Shaping a minibinder against a SpoIIAA-like protein

An isoleucine on a surface loop marked the centre of the chosen site, offering a binder both a hydrophobic side chain and polar backbone. The target was a SpoIIAA-like protein from Ohtaekwangia, possibly a single domain of it, and the binder was a helical miniprotein of 67 residues. All structures and outcomes described here were predicted by a model, and none came from experiment.

Target sequence: MQIYLETECALFTYDENSYSIIITWKTPPLSVEFRDNVKTLLSVMEHFKTGKVVSDITNFGILHPDDQEWATSEWFKEAIKVGYSHQAIILPNDAYLQWVIEETGRPVMNTVTTAYFNNLEAAIKWIKQS

Starting binder sequence: ESALLRALKRAHEESEELTPAQMRLFYQAYLYFKDKGDLDDIELEEEDVKNPERMKEFASEILERLQ

Predicted structure:
């Protein structure tokens, strides 16, 4: 694993063994920060030529419905163009935050295979075999 | 709903002084509930995220309203 880029809100790591990008949210982002960092993720996927992403959202907090709608419509179109194919999501240990994530009604992304985990080791194992 | 109140209480009580991350979390919650038509009479600005006293008052107000 190598650190590629760090922003105020997130750390971008490339794992050579699994051929995946790990985005680790260090602190709950504000809407502008969320959108900027997921746009950066597009550039990182393009740079490493991989569509496999591990998203550690244990410290993310709550995504605003407007940002989720934007991500699943506008951002997703660009993500597919750069090869986005697999998403492993590492959920927080807080039952309420897990409930909020489920209640926001994540849109179905038919072309991106998504799985949920409670630790990095399991997420990496899954995405490596993908 | 009761899971929501427990999480808000836990976040508030786990910090006698809110950390920067907790303040960001409460601001996210404010925007989330405001979007759902709650909290119409409460006005926070993004700069309030840097004010621990203001954010702690907000957390207390939310807990009282949502029980």
């Amino acid at each position: 694993m190598q650190i590629y880029l760090e922003t105020e809100c997130a750390l971008f790591t490339y794992d050579e063994n699994s051929y995946s990008i790990i985005i680790t949210w260090k602190t709950p982002p504000l809407s502008v920060e969320f959108r900027d960092n997921v746009k950066t993720l597009l550039s990182v996927m393009e740079h490493f030529k991989t569509g496999k992403v591990v998203s550690d959202i244990t410290n993310f907090g709550i995504l605003h419905p407007d940002d989720q709608e934007w991500a699943t419509s506008e951002w997703f179109k660009e993500a597919i163009k750069v090869g986005y194919s697999h998403q492993a999501i590492i959920l927080p240990n807080d039952a309420y935050l897990q409930w909020v994530i489920e209640e926001t009604g994540r849109p179905v992304m038919n072309t991106v295979t998504t799985a949920y985990f409670n630790n990095l080791e399991a997420a990496i194992k899954w995405i490596k075999q993908s | 709903e009761s899971a929501l109140l427990r999480a808000l209480k836990r976040a508030h009580e786990e910090s006698e002084e809110l950390t920067p991350a907790q303040m960001r979390l409460f601001y996210q919650a404010y925007l989330y509930f405001k979007d759902k038509g709650d909290l119409d009479d409460i006005e926070l600005e993004e700069e309030d995220v840097k004010n621990p006293e203001r954010m702690k008052e907000f957390a207390s107000e939310i807990l009282e309203r949502l029980q």

That isoleucine, the target's Ile62, lay between a proline-rich loop (Thr27 to Leu30) and a helix bearing Tyr96, Trp99 and Glu103. The binder's second helix made most of the initial contacts. Each candidate added mutations to the best design so far, termed the template. Throughout, mutated residues belong to the binder and their contact partners to the target.

The first candidate combined A7V, L25I and Y32F. Ala7 had rested against Tyr96, Leu25 against Gly61 and Ile62, and Tyr32 against Ile62 and Pro65. Once these mutations were made, the binder was predicted to grip more loosely than the template. Val7 and Phe32 kept the same partners, but Ile25 shifted to the target's Pro28, and the binder's Arg24 and Gln28 lost some packing. Branching close to the backbone may have fitted poorly at position 25.

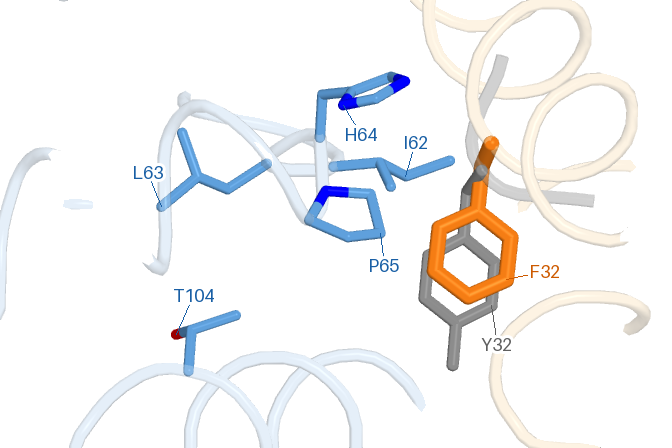
Y32F near the target's Ile62 and Pro65, with the old side chain gray, the new one orange and target residues blue. These views use one predicted model apiece and draw its polar contacts as dashes; some don't hold up in repeat predictions, and the text doesn't count them.

Next came L4R, Q28L and Y32F. Leu4 had no steady partner, whereas Gln28 packed against Pro28, Gly61 and Ile62 and hydrogen-bonded to the backbone of Pro29, Phe60 and Ile62. The result was a far looser predicted binder than the template. The model could not place it reliably, plausibly because leucine cannot form the glutamine amide's hydrogen bonds.

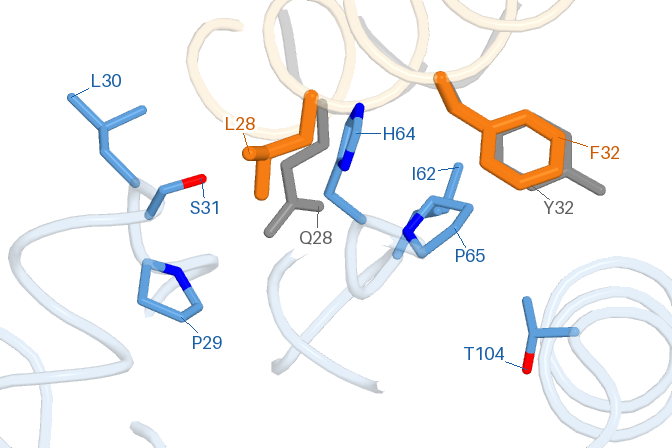
Q28L and Y32F overlaid on the template's pose, near the target's Pro29, Ile62 and Pro65.

A3P and R10V altered the first helix, where Ala3 grazed Tyr96 and Arg10 formed a salt bridge with Asp94. Judged against the template, the predicted hold was firmer, and this candidate replaced it. Neither new residue touched the target steadily. The binder's Ser2 gained a backbone hydrogen bond to Asp94 and its Ala7 left Tyr96, so the helix may have resettled, although the contacts did not clearly explain the gain.

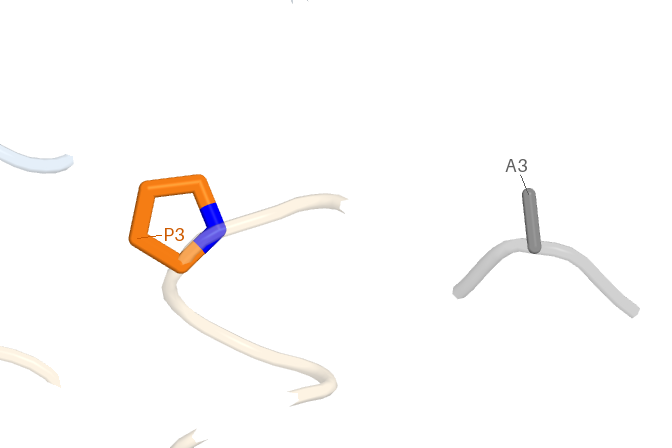
A3P, with the old binder overlaid on the new pose and no target residue close enough to draw.

E1W, Y27M and Q28L replaced Glu1 and Tyr27, which only brushed Asp94 and Leu30 respectively, and the backbone-bonding Gln28. With these changes, the modelled grip was far looser. No dependable pose emerged, and the missing amide was again the likeliest cause.

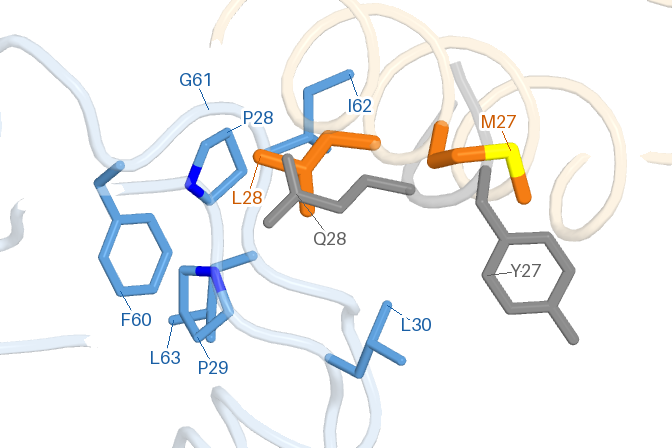
Q28L and Y27M overlaid on the template's pose, near the target's Pro29, Leu30 and Ile62.

The following candidate carried L4P, D35A and E46Y. Leu4 still lacked a partner, Asp35 lay against His64 near the similarly charged Asp66, and Glu46, in the third helix, touched Leu30. This was a tighter predicted binder, and it became the template. Pro4 packed against Ile62 and Trp99, Ala35 against His64 and Pro65, and Tyr46 against Leu30. The binder's Pro3 now reached Tyr96 and Trp99, and its Tyr32 reached Trp99, though Ser2 lost its hydrogen bond. Proline rings against aromatic faces, relief of charge repulsion and a better partner for leucine could each have contributed.

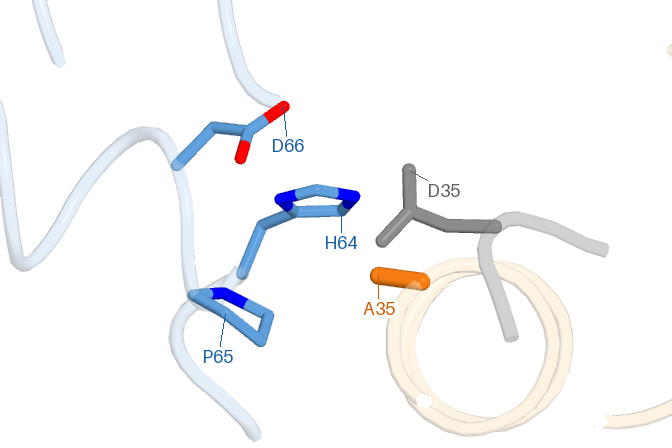
D35A beside the target's His64, Pro65 and Asp66.

P4R, L25M and A29G changed residues around the target's Ile62: Pro4 packed against it and Trp99, Leu25 against it and Gly61, and Ala29 only skimmed it. The computed hold was far looser than the template's. Arg4 found no steady partner, Met25 traded Ile62 for Pro28, and the binder's Arg24 lost its salt bridge to Glu8. The hydrophobic cover over Ile62 seemed to have opened, and glycine may also have destabilized the helix.

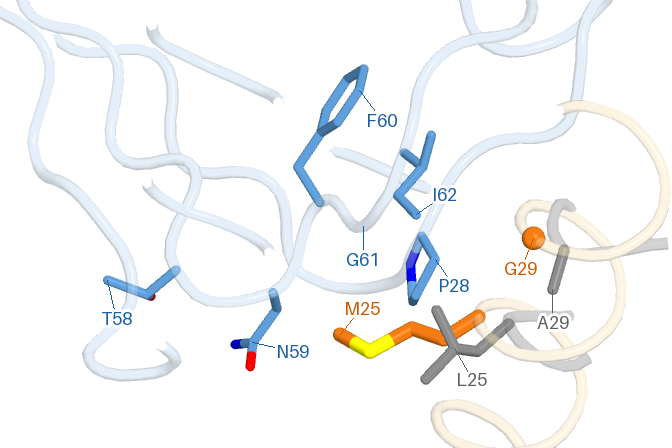
L25M and A29G beside the target's Pro28, Gly61 and Ile62.

R24N was paired with L31Y. Arg24 had formed salt bridges with Glu8 and Glu33, packed against Thr27 and Pro28, and hydrogen-bonded to the Pro28 backbone, while Leu31 hardly met His64. The variant was expected to grip far more loosely. Its position on the target was uncertain, perhaps because short, neutral asparagine could not bridge the glutamates.

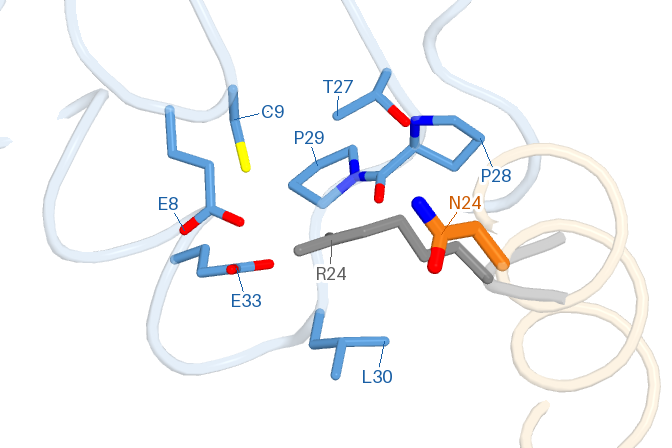
R24N overlaid on the template's pose, near the target's Glu8, Pro28 and Glu33.

S2L, Q28V and Y32I replaced Ser2, at the edge of Trp99, along with Gln28 and Tyr32. The tyrosine by then packed against Ile62, Pro65, Trp99 and Glu103, also hydrogen-bonding to the last. The candidate was a far looser binder in the model, which settled on no trustworthy pose. Valine and isoleucine lack polar side-chain groups and have little helix propensity, and either shortcoming could have mattered.

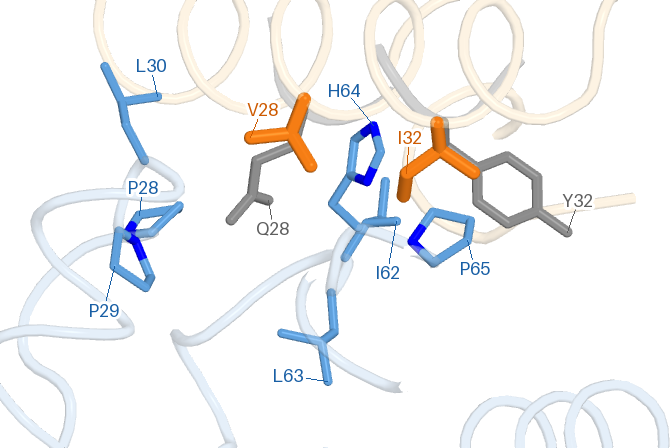
Q28V and Y32I overlaid on the template's pose, near the target's Pro29, Ile62 and Pro65.

L25A, Q28H and A35N altered Leu25 and Gln28, both against Gly61 and Ile62, and Ala35, against His64 and Pro65. The predicted hold was far looser, and no reliable arrangement was found. Histidine can hydrogen-bond, but its ring probably could not reproduce the amide's geometry, while alanine offered less surface than leucine.

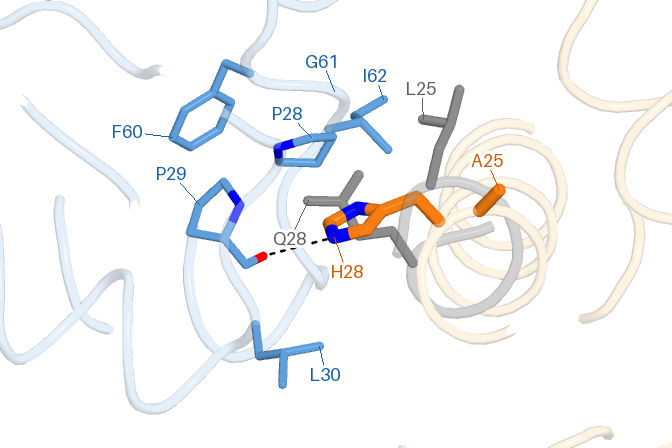
Q28H and L25A with the target's Pro29, Phe60, Gly61 and Ile62.

S2N, A29S and A35L enlarged small residues: Ser2 near Trp99, Ala29 near Ile62, and Ala35 against His64 and Pro65. Afterwards the binder was predicted to grip far more loosely and could not be placed with confidence. Leucine may have crowded Pro65, or serine may have suited the hydrophobic surroundings poorly.

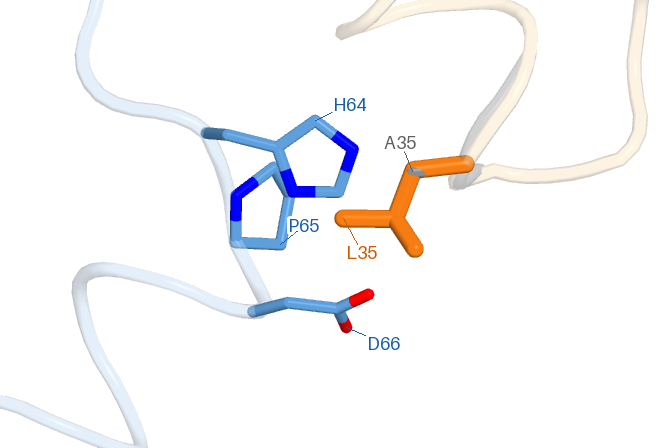
A35L overlaid on the template's pose, near the target's His64, Pro65 and Asp66.

L8I, L18A and K56R affected the first helix, a loop and the fourth helix, where none of the old residues contacted the target steadily. The result was a tighter predicted binder and was adopted as the template. The new residues also stayed out of the interface, so contacts did not explain the improvement; an effect on the binder's own fold was possible.

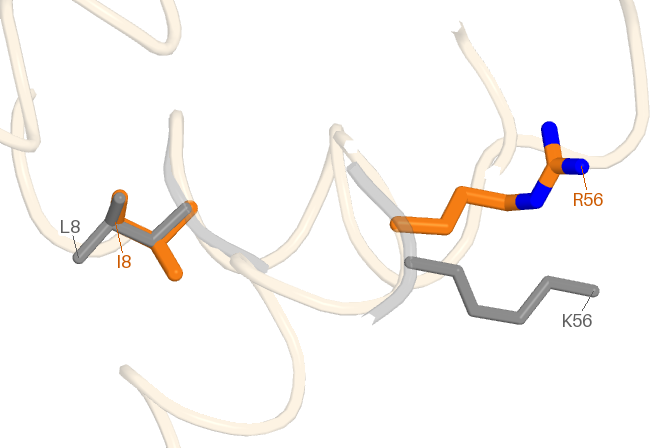
L8I and K56R, with no target residue close enough to draw.

A21I, R24K and L31A replaced Ala21, lightly touching Thr27 and Pro28, the glutamate-bridging Arg24, and Leu31, bordering His64. Relative to the template, the modelled hold was far looser. Ile21 packed against Pro28, and Lys24 retained Pro28 packing and the Glu33 bridge but lost Glu8, Thr27 and the backbone bond. The binder's first helix gained contacts with Asp94, Tyr96 and Leu97, but its prolines left Trp99. Positive charge alone apparently could not replace arginine's broad guanidinium group.

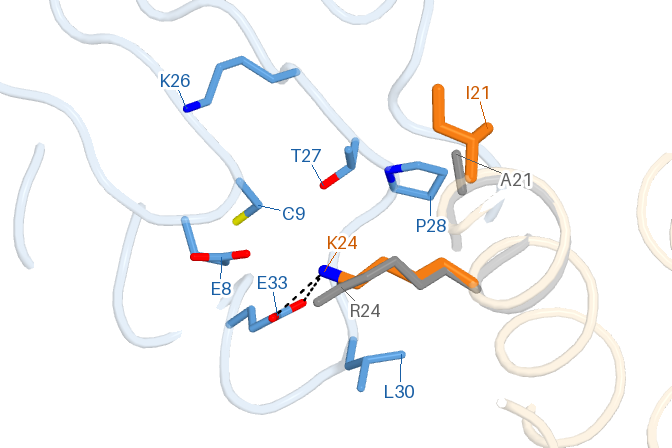
R24K and A21I near the target's Glu8, Pro28 and Glu33.

R24H, Y27H and Y32R changed the same arginine, Tyr27 at the margin of Leu30, and Tyr32 against Ile62, Pro65, Trp99 and Glu103. The expected grip was far looser, and the pose changed. His24 moved to Ile62, His64 and Pro65, His27 packed against Ile62 and Val100 and hydrogen-bonded to Tyr96, and Arg32 had no steady partner. Losing anchors at both ends of the helix probably let it slip.

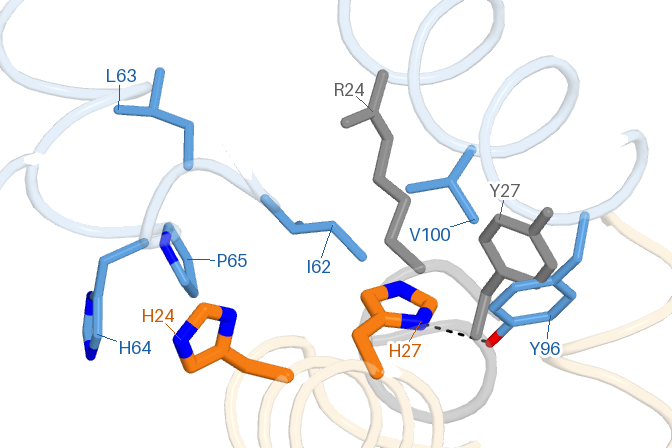
R24H and Y27H, with the old binder overlaid on the new pose, near the target's Ile62, His64 and Tyr96.

P3S, Q28L and A35L took Pro3 from Tyr96 and Trp99, Gln28 from the target's loop backbones, and Ala35 from Pro65. This was a far looser predicted binder with no credible pose. It resembled the earlier candidates lacking the glutamine, although the other mutations may have shared responsibility.

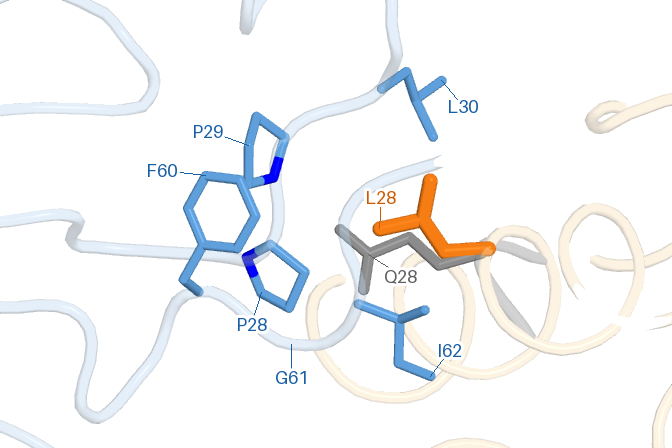
Q28L overlaid on the template's pose, near the target's Pro29, Phe60 and Ile62.

A29H and K36E replaced Ala29, just touching Ile62, and Lys36, salt-bridged to Glu103. The computed hold was far looser than the template's. His29 packed against Ile62, but Glu36 merely grazed Pro65, and although the binder's Arg6 gained a bridge to Asp94, its prolines lost Trp99. Charge reversal probably repelled Glu103, and the bulkier histidine may have displaced the first helix.

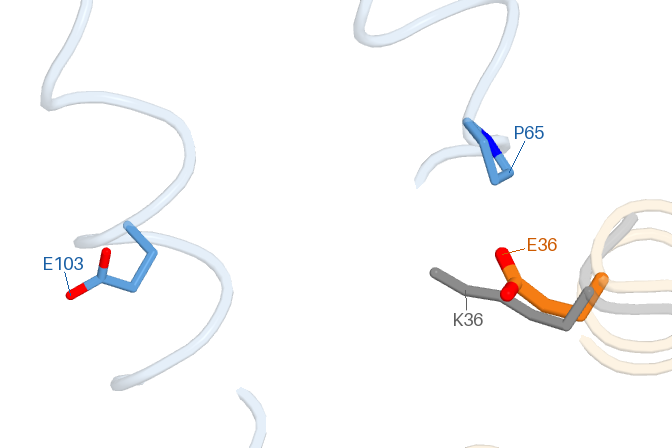
K36E with the target's Pro65 and Glu103.

Q28M, L31Y and Y32F revisited the backbone-bonding Gln28, Leu31 beside His64, and Tyr32, hydrogen-bonded to Glu103. The binder was predicted to grip far more loosely, and its placement was unresolved. Methionine approximates glutamine's size without its amide, and phenylalanine lacks tyrosine's hydroxyl, suggesting that shape alone was insufficient.

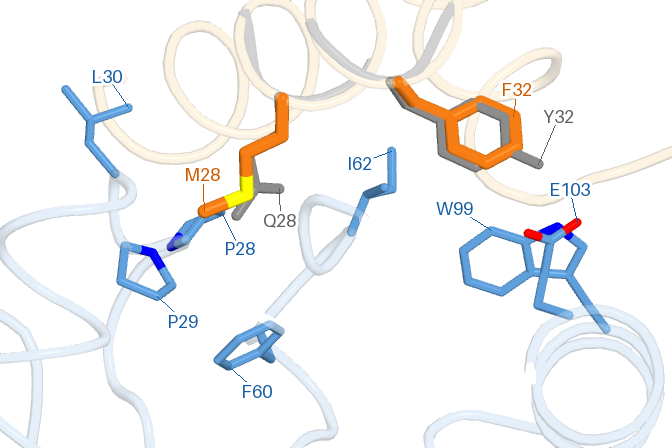
Q28M and Y32F overlaid on the template's pose, near the target's Pro29, Ile62 and Glu103.

S2Y, L25Y and A29T introduced larger side chains at Ser2, near Trp99, Leu25, against Gly61 and Ile62, and Ala29, near Ile62. The model made this a far looser binder. Tyr2 packed against Tyr96, but Tyr25 kept only Gly61, both binder prolines lost Trp99, and Pro4 also lost Ile62. The added bulk may have prised the first helix away.

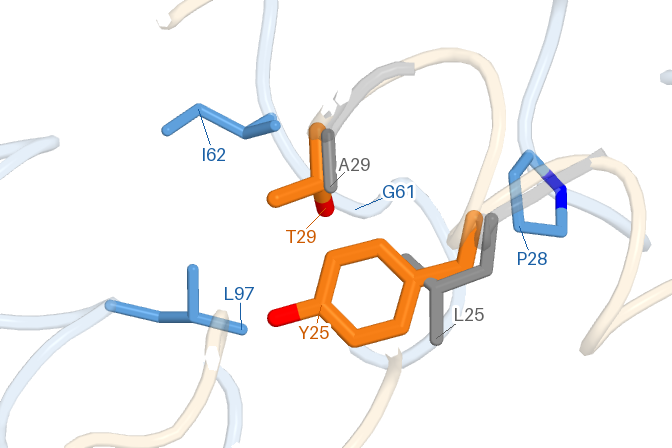
L25Y and A29T near the target's Pro28, Gly61 and Ile62.

The best design therefore carried A3P, L4P, L8I, R10V, L18A, D35A, E46Y and K56R. It was predicted to bind far better than the starting design, with a confidently modelled interface.

Final binder sequence: ESPPLRAIKVAHEESEEATPAQMRLFYQAYLYFKAKGDLDDIELEYEDVKNPERMREFASEILERLQ

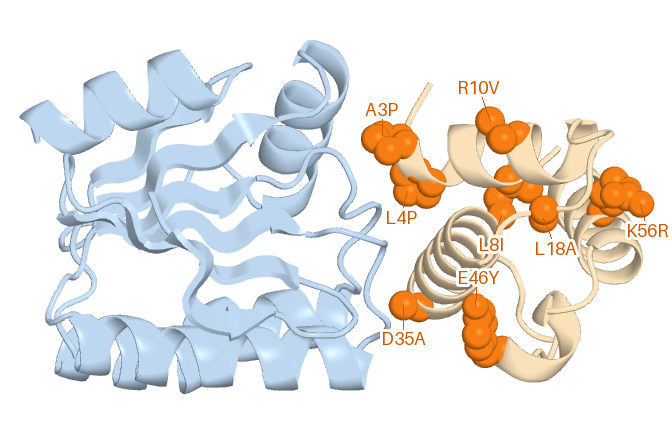
The final complex, with the target pale blue, the binder pale orange and side chains differing from the start as orange spheres.

Because mutations always came in groups, individual roles remained inferences. The predictions most consistently favored a binder glutamine at position 28, bonding to the backbone of the target's Pro29, Phe60 and Ile62, and arginine at 24, spanning Glu8 and Glu33. Around these they favored leucine at 25 over Ile62, prolines at 3 and 4 against Trp99, tyrosine at 32 and lysine at 36 facing Glu103, small alanines at 29 and 35, and tyrosine at 46 on Leu30. They disfavored hydrophobic or histidine replacements for the glutamine, substitutes for the arginine, even lysine, acidic residues facing the target's Asp66 or Glu103, and added bulk around Ile62 and Pro65.